The binder covers a mostly helical surface of an alpha/beta domain hydrolase from Lactobacillus, where aromatic and aliphatic side chains lie among polar and charged ones. The starting design is a 66-residue minibinder that meets this surface with its second and third helices and a loop.

Target sequence: MKQKIQFKRDGLTLVGELTTPDKPDSFDLVILMYGFGGPVTPPNANTLLPDLAKMLGEAGLATLLFDFAGHNGSEGQIEDMTVLNGIADANAALQYVLHEVAGVKRIFLLGHSQGGVIASMLAGYYPDKIAKLVLLAPAATLVDDAKIGECQGNRYDPDQMPEQLEFPGGWKLNSFYFRTARFLNIYEVARNFEGPVLALHGSDDQIVNNYASRHYQAIYKHCERHLIEGSDHGLRINRQEVFDRVGNFLAKED

Starting binder: DDDDIEDAFLSVIDEDDEEEYIKRFFKAAKEIIKKSNGNDPPLEIRVLLIANRVMYAAWKKQKKKK

Predicted starting complex, target first:
Amino acid sequence: MKQKIQFKRDGLTLVGELTTPDKPDSFDLVILMYGFGGPVTPPNANTLLPDLAKMLGEAGLATLLFDFAGHNGSEGQIEDMTVLNGIADANAALQYVLHEVAGVKRIFLLGHSQGGVIASMLAGYYPDKIAKLVLLAPAATLVDDAKIGECQGNRYDPDQMPEQLEFPGGWKLNSFYFRTARFLNIYEVARNFEGPVLALHGSDDQIVNNYASRHYQAIYKHCERHLIEGSDHGLRINRQEVFDRVGNFLAKED
Amino acid sequence: DDDDIEDAFLSVIDEDDEEEYIKRFFKAAKEIIKKSNGNDPPLEIRVLLIANRVMYAAWKKQKKKK
């Protein structure tokens, strides 16, 4: 059953799609988190998470795929995006699952790119609430990028940051994103999660060096990591391997 | 105790130095968590969310001065 859902974060209404199995009455649930720019840029170019949600639903998992503030159907402005605001949004989604969704047995988190960073930190804040974590091309390099004045190939002076940085397609991002991103303690928080972790990364990722997922593997107690040969940041090459590995990982009994 | 946490962050605001107060917010967050024995994940997320709200509001106000 598919449902459009809403929940609040600091007065902003966020929207998502909750898909629950018709049977059984008790199920595991995956919260899926988009990366930088989410479904807004470019339209229909990023099908990874919607296609994953569909595959997981066919395998009997519930899925929640939501829009971060300022993205697609959610309130807010995309220019106000920060990783911290994204963590706040993801926390609100988790609270919705914990308090409003009947029948949830275990909660899994899955994140792509910046959504991987957000998922890893949320699991670190709630290690007793999250059973498994999936990281797809996790963008932990964003901290160092903000320190050296770089974002997705765009350079700026980190000591004299512009008020906004403009991206392809004409959308803009307030420099508050970079001013806060440079201080994130991603791995220090993430390591508090001690459950199973799967990390997948394209061997040819030109946006996020795949060292980031190796660093995650090094700090986690139970992390299996795979490079997807020839694949890019969107994991568009060998995508069936991505689906198979995620599906098998989430189906395993712990 | 959320009011005490918020008050700590409000005391960090320096409307004349946007770059420096953000750094002080993260430092203050670490100190609050450290005093609570550092391994209380619900406290950590509460501190983060309060800091984010206060820091974002302060940043928006300071843009009006520029």

All structures and binding outcomes here come from computation, not experiment. Each variant is compared with the parent, the best design up to that point.

## Variant 1: position 52

Binder N52, in helix 3, rests against target L84 and hydrogen-bonds to N85. Does N to D at position 52 favour predicted binding or disfavour it?

Result: It disfavours it. D52 keeps L84 but trades the N85 hydrogen bond for one to target T82. Aspartate cannot donate a hydrogen bond as the amide can, and its charge may sit poorly beside leucine.

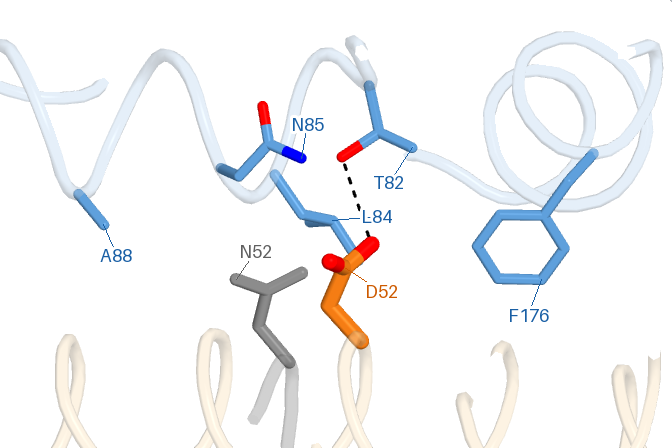
N to D at position 52 near target T82, L84 and N85, with the old side chain gray, the new one orange and target residues blue. These views use one predicted model apiece and draw its polar contacts as dashes; the text goes by what most predictions agree on, which may be fewer bonds.

## Variant 2: position 45

Binder I45, in helix 3, lies against target N91, Y125 and Y126. Do the predictions support prioritizing I to T at position 45?

Result: No, predicted binding falls. T45 touches both tyrosines but not N91. The smaller, more polar side chain probably fills this site less well.

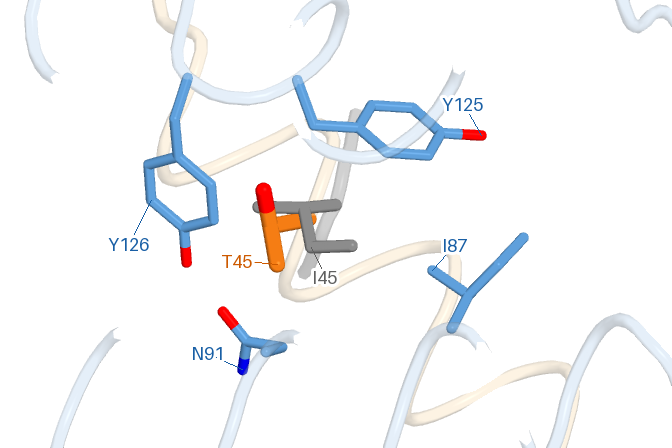
I to T at position 45, with target N91, Y125 and Y126.

## Variant 3: position 59

Binder W59, late in helix 3, contacts target N174 and F176. What does W to Y at position 59 do to predicted affinity?

Result: It raises it, and this variant becomes the parent. Y59 keeps F176 and loses N174 in this model. A smaller ring may fit more comfortably, but the contacts do not explain the gain.

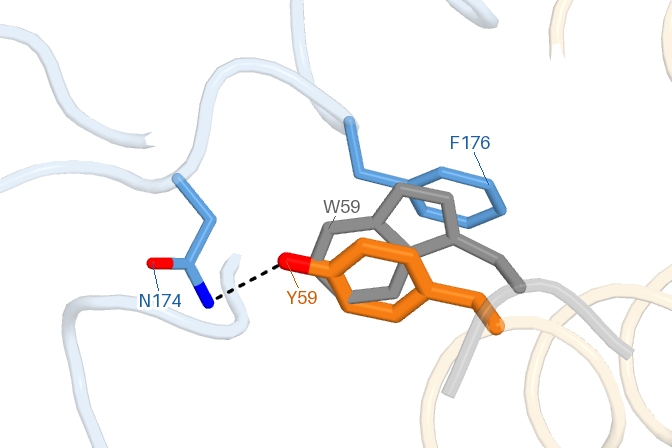
W to Y at position 59, with target N174 and F176.

## Variant 4: position 48

Binder L48, in helix 3, nestles among target L84, I87 and Y125. Will L to S at position 48 let the modelled binder engage more strongly?

Result: No, far less strongly. The complex can no longer be modelled reliably. Small, polar serine presumably leaves a central hydrophobic patch uncovered.

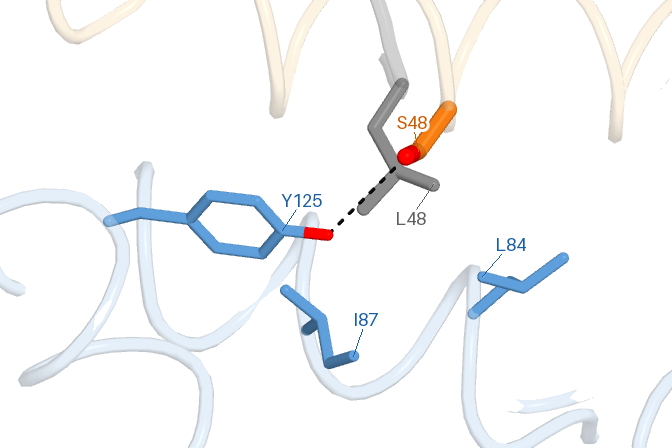
L to S at position 48, with target L84, I87 and Y125.

## Variant 5: position 45

In the current parent, binder I45 touches target Y125 and Y126. What consequence does I to L at position 45 have for predicted binding?

Result: It becomes stronger, and L45 is carried forward. Leucine reaches N91 as well as both tyrosines, and binder P42 now meets Y126, although L48 loses I87 and Y125. Leucine branches farther from the backbone than isoleucine or threonine, which may suit this site.

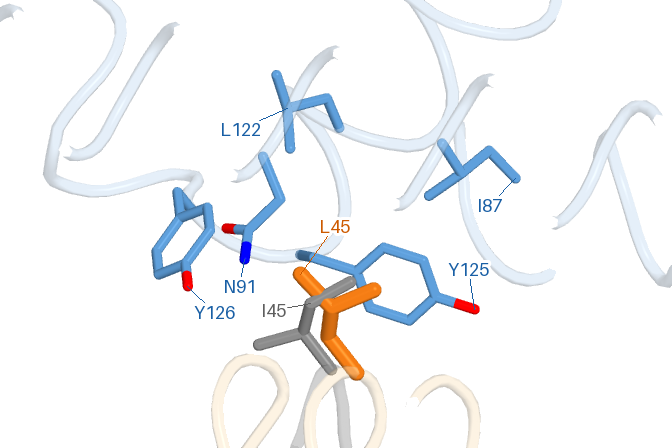
I to L at position 45, with target N91, Y125 and Y126.

## Variant 6: position 49

Binder L49, in helix 3, sits against target A88 and N91. Does L to R at position 49 favour predicted binding or disfavour it?

Result: It strongly disfavours it. R49 keeps A88 and forms a salt bridge with target D10, but loses N91, while binder L48 leaves L84. The ion pair apparently cannot compensate for the disturbed packing.

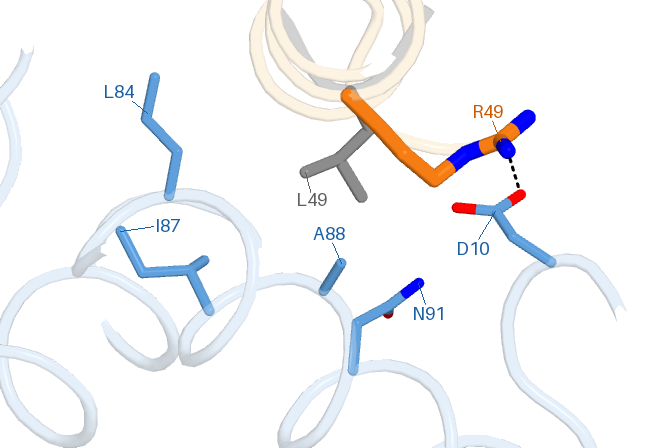
L to R at position 49, with target D10, A88 and N91.

## Variant 7: position 23

Binder K23, in helix 2, leans on target F183. Should K to Y at position 23 be a priority?

Result: There is no particular reason; predicted binding is about the same, and the parent stays. Y23 also touches F183, suggesting that a ring adds little to what lysine's carbon chain supplies.

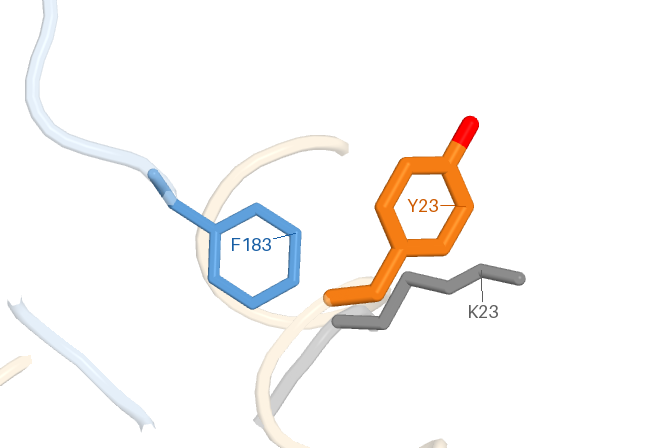
K to Y at position 23, with target F183.

## Variant 8: position 19

Binder E19, in the loop before helix 2, forms salt bridges with target R179 and R182. What does E to S at position 19 do to predicted affinity?

Result: It leaves it essentially alone, so E19 remains. S19 makes no lasting contact. The salt bridges may be worth little because water competes for the charges.

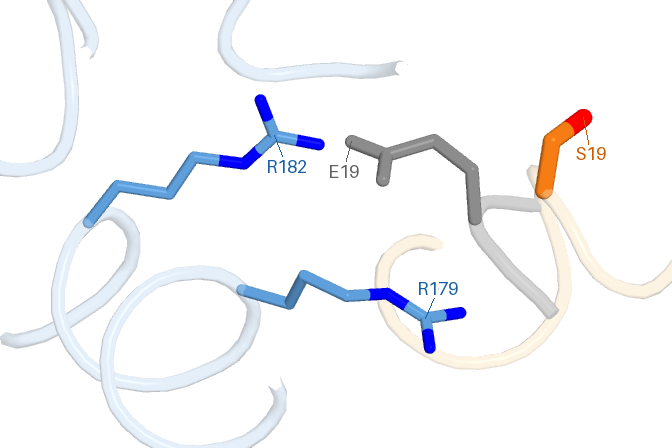
E to S at position 19, with target R179 and R182.

## Variant 9: position 41

Binder P41, at the start of helix 3, lies on target Y125. Will P to D at position 41 let the modelled binder engage more strongly?

Result: No, much less strongly. D41 has no stable contact with the target. A carboxylate is costly to strip of water and is probably unwelcome against the tyrosine ring.

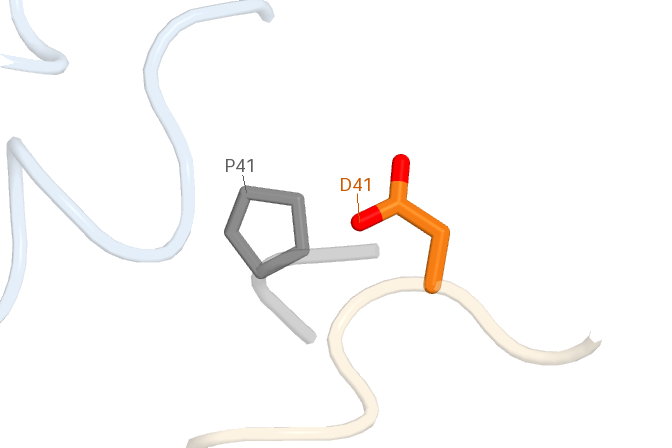
P to D at position 41, with the old binder laid onto the new pose and no target residue close enough to draw.

## Variant 10: positions 23, 34, 42 and 56

Binder K23 touches target F183, and K34, also in helix 2, has no steady partner. In helix 3, P42 touches target Y126, while Y56 contacts F176 and hydrogen-bonds to D80. What consequence do K to P at position 23, K to E at position 34, P to E at position 42 and Y to E at position 56 together have for predicted binding?

Result: It becomes stronger, and all four enter the parent. P23 keeps F183, and E34 stays clear of the target. E42 keeps Y126 and adds a salt bridge to K129 and a backbone hydrogen bond to Y125, plausible because it has the amide hydrogen that proline lacks. E56 keeps F176 and hydrogen-bonds to N85, but lies near the like-charged D80. No single substitution can be credited.

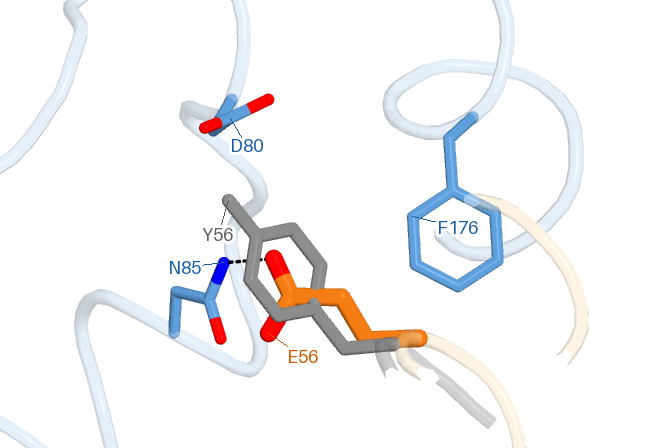
Y to E at position 56, with target D80, N85 and F176.

## Variant 11: position 26

Binder F26, in helix 2, spans target L84, T180 and F183. Does F to I at position 26 favour predicted binding or disfavour it?

Result: It disfavours it. I26 retains only F183. Hydrophobicity alone seems insufficient without the ring's reach.

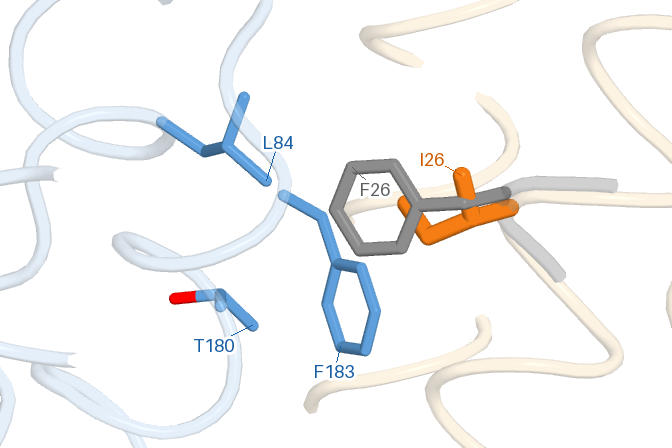
F to I at position 26, with target L84, T180 and F183.

## Variant 12: position 19

In the current parent, binder E19 has no steady target contact. Do the predictions support prioritizing E to Y at position 19?

Result: Yes, predicted binding rises, and Y19 is kept. It packs against target R179 and E163 and hydrogen-bonds to the latter. A broad ring tipped with a hydroxyl probably offers packing and reach that neither glutamate nor serine provides.

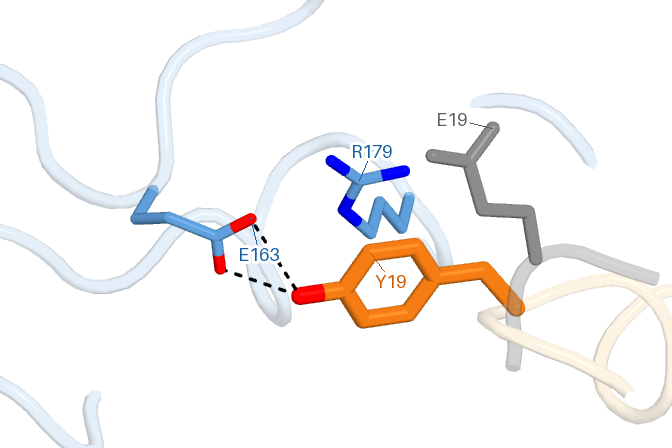
E to Y at position 19, with target E163 and R179.

## Variant 13: positions 19, 23, 45 and 59

Binder Y19 contacts target E163 and R179, P23 touches F183, L45 meets N91, Y125 and Y126, and Y59 now touches both N174 and F176. What do Y to D at position 19, P to K at position 23, L to I at position 45 and Y to W at position 59 together do to predicted affinity?

Result: They reduce it. D19 loses touch with the target, K23 and I45 keep the same partners, and W59 trades N174 for R179. Binder E42 also loses its backbone hydrogen bond. The decline fits the earlier single substitutions at 19, 45 and 59, but cannot be divided among the four.

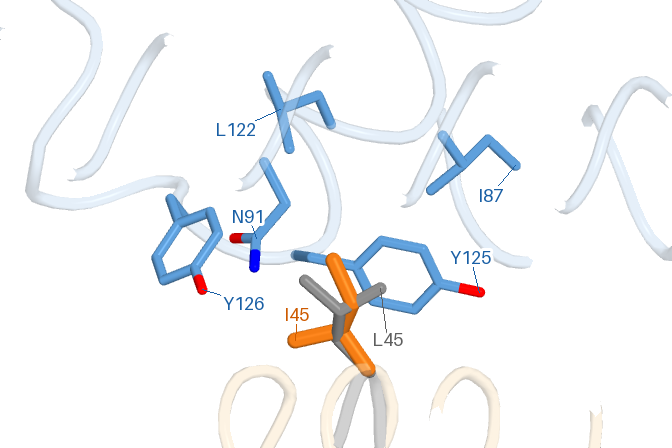
L to I at position 45, with target N91, Y125 and Y126.

## Variant 14: position 41

Binder P41 now touches target Y125 and P127. Will P to N at position 41 let the modelled binder engage more strongly?

Result: No, about as strongly, and P41 stays. N41 keeps both contacts and hydrogen-bonds to target N192, while binder E42 loses its backbone hydrogen bond. This suggests that aspartate's charge, more than the loss of proline, caused the earlier drop.

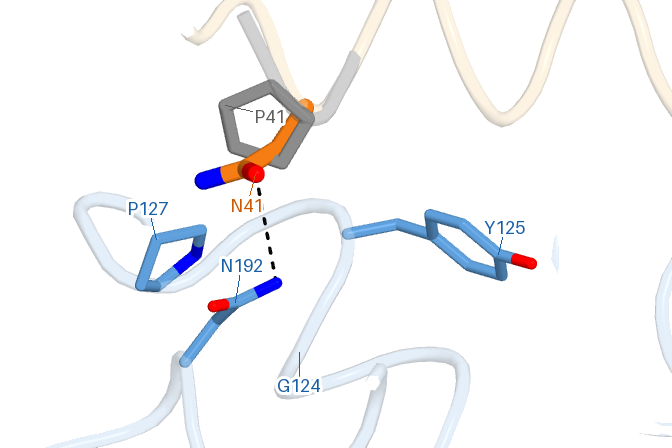
P to N at position 41, with target Y125, P127 and N192.

## Variant 15: position 3

Binder D3, in helix 1, has no lasting target contact. What consequence does D to E at position 3 have for predicted binding?

Result: Essentially none, and the parent stands. E3 keeps the charge and likewise stays off the interface.

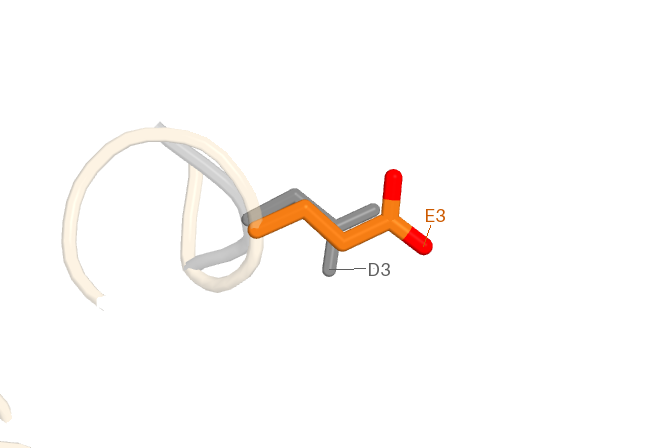
D to E at position 3, with no target residue close enough to draw.

## Variant 16: position 36

Binder S36, in helix 2, makes no steady contact with the target. Does S to A at position 36 favour predicted binding or disfavour it?

Result: Neither, it seems, so S36 remains. A36 also finds no partner, which probably explains the indifference.

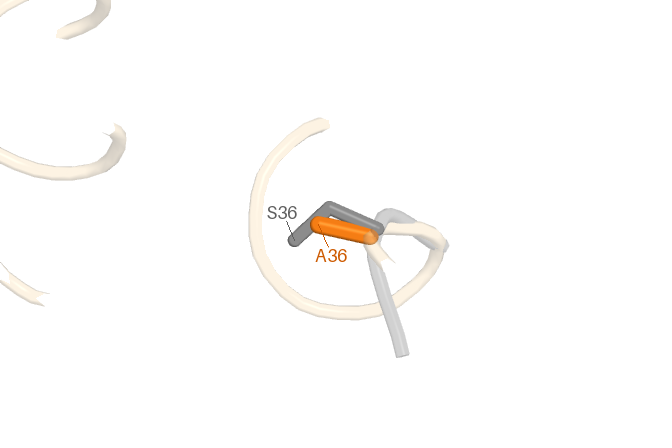
S to A at position 36, with no target residue close enough to draw.

## What this target wants

The best design is variant 12, which carries Y19, P23, E34, E42, L45, E56 and Y59. It is predicted to bind far better than the starting design, with a confidently modelled interface.

Final binder: DDDDIEDAFLSVIDEDDEYEYIPRFFKAAKEIIEKSNGNDPELELRVLLIANRVMEAAYKKQKKKK

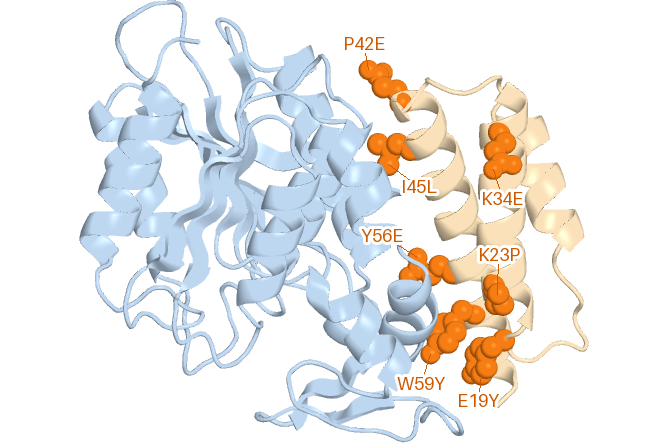
The final complex, with the target pale blue, the binder pale orange and side chains that differ from the start as orange spheres.

The predictions favour a hydrophobic stripe on binder helix 3, with leucines at 45, 48 and 49 covering target L84, A88, N91, Y125 and Y126. Beside it, they favour a neutral amide at 52 for target N85, and proline or asparagine at 41 against Y125.

Aromatic residues are preferred at three further binder positions: phenylalanine at 26 across target L84, T180 and F183, tyrosine at 19 against E163 and R179, and tyrosine over tryptophan at 59 beside F176. P23, E34, E42 and E56 are supported only as a group, and positions 3 and 36 tolerate conservative substitutions.

The models argue against small polar residues at 45 and 48, a shorter side chain such as isoleucine at 26, aspartate at 41 or 52, and arginine at 49, even though it gains a salt bridge.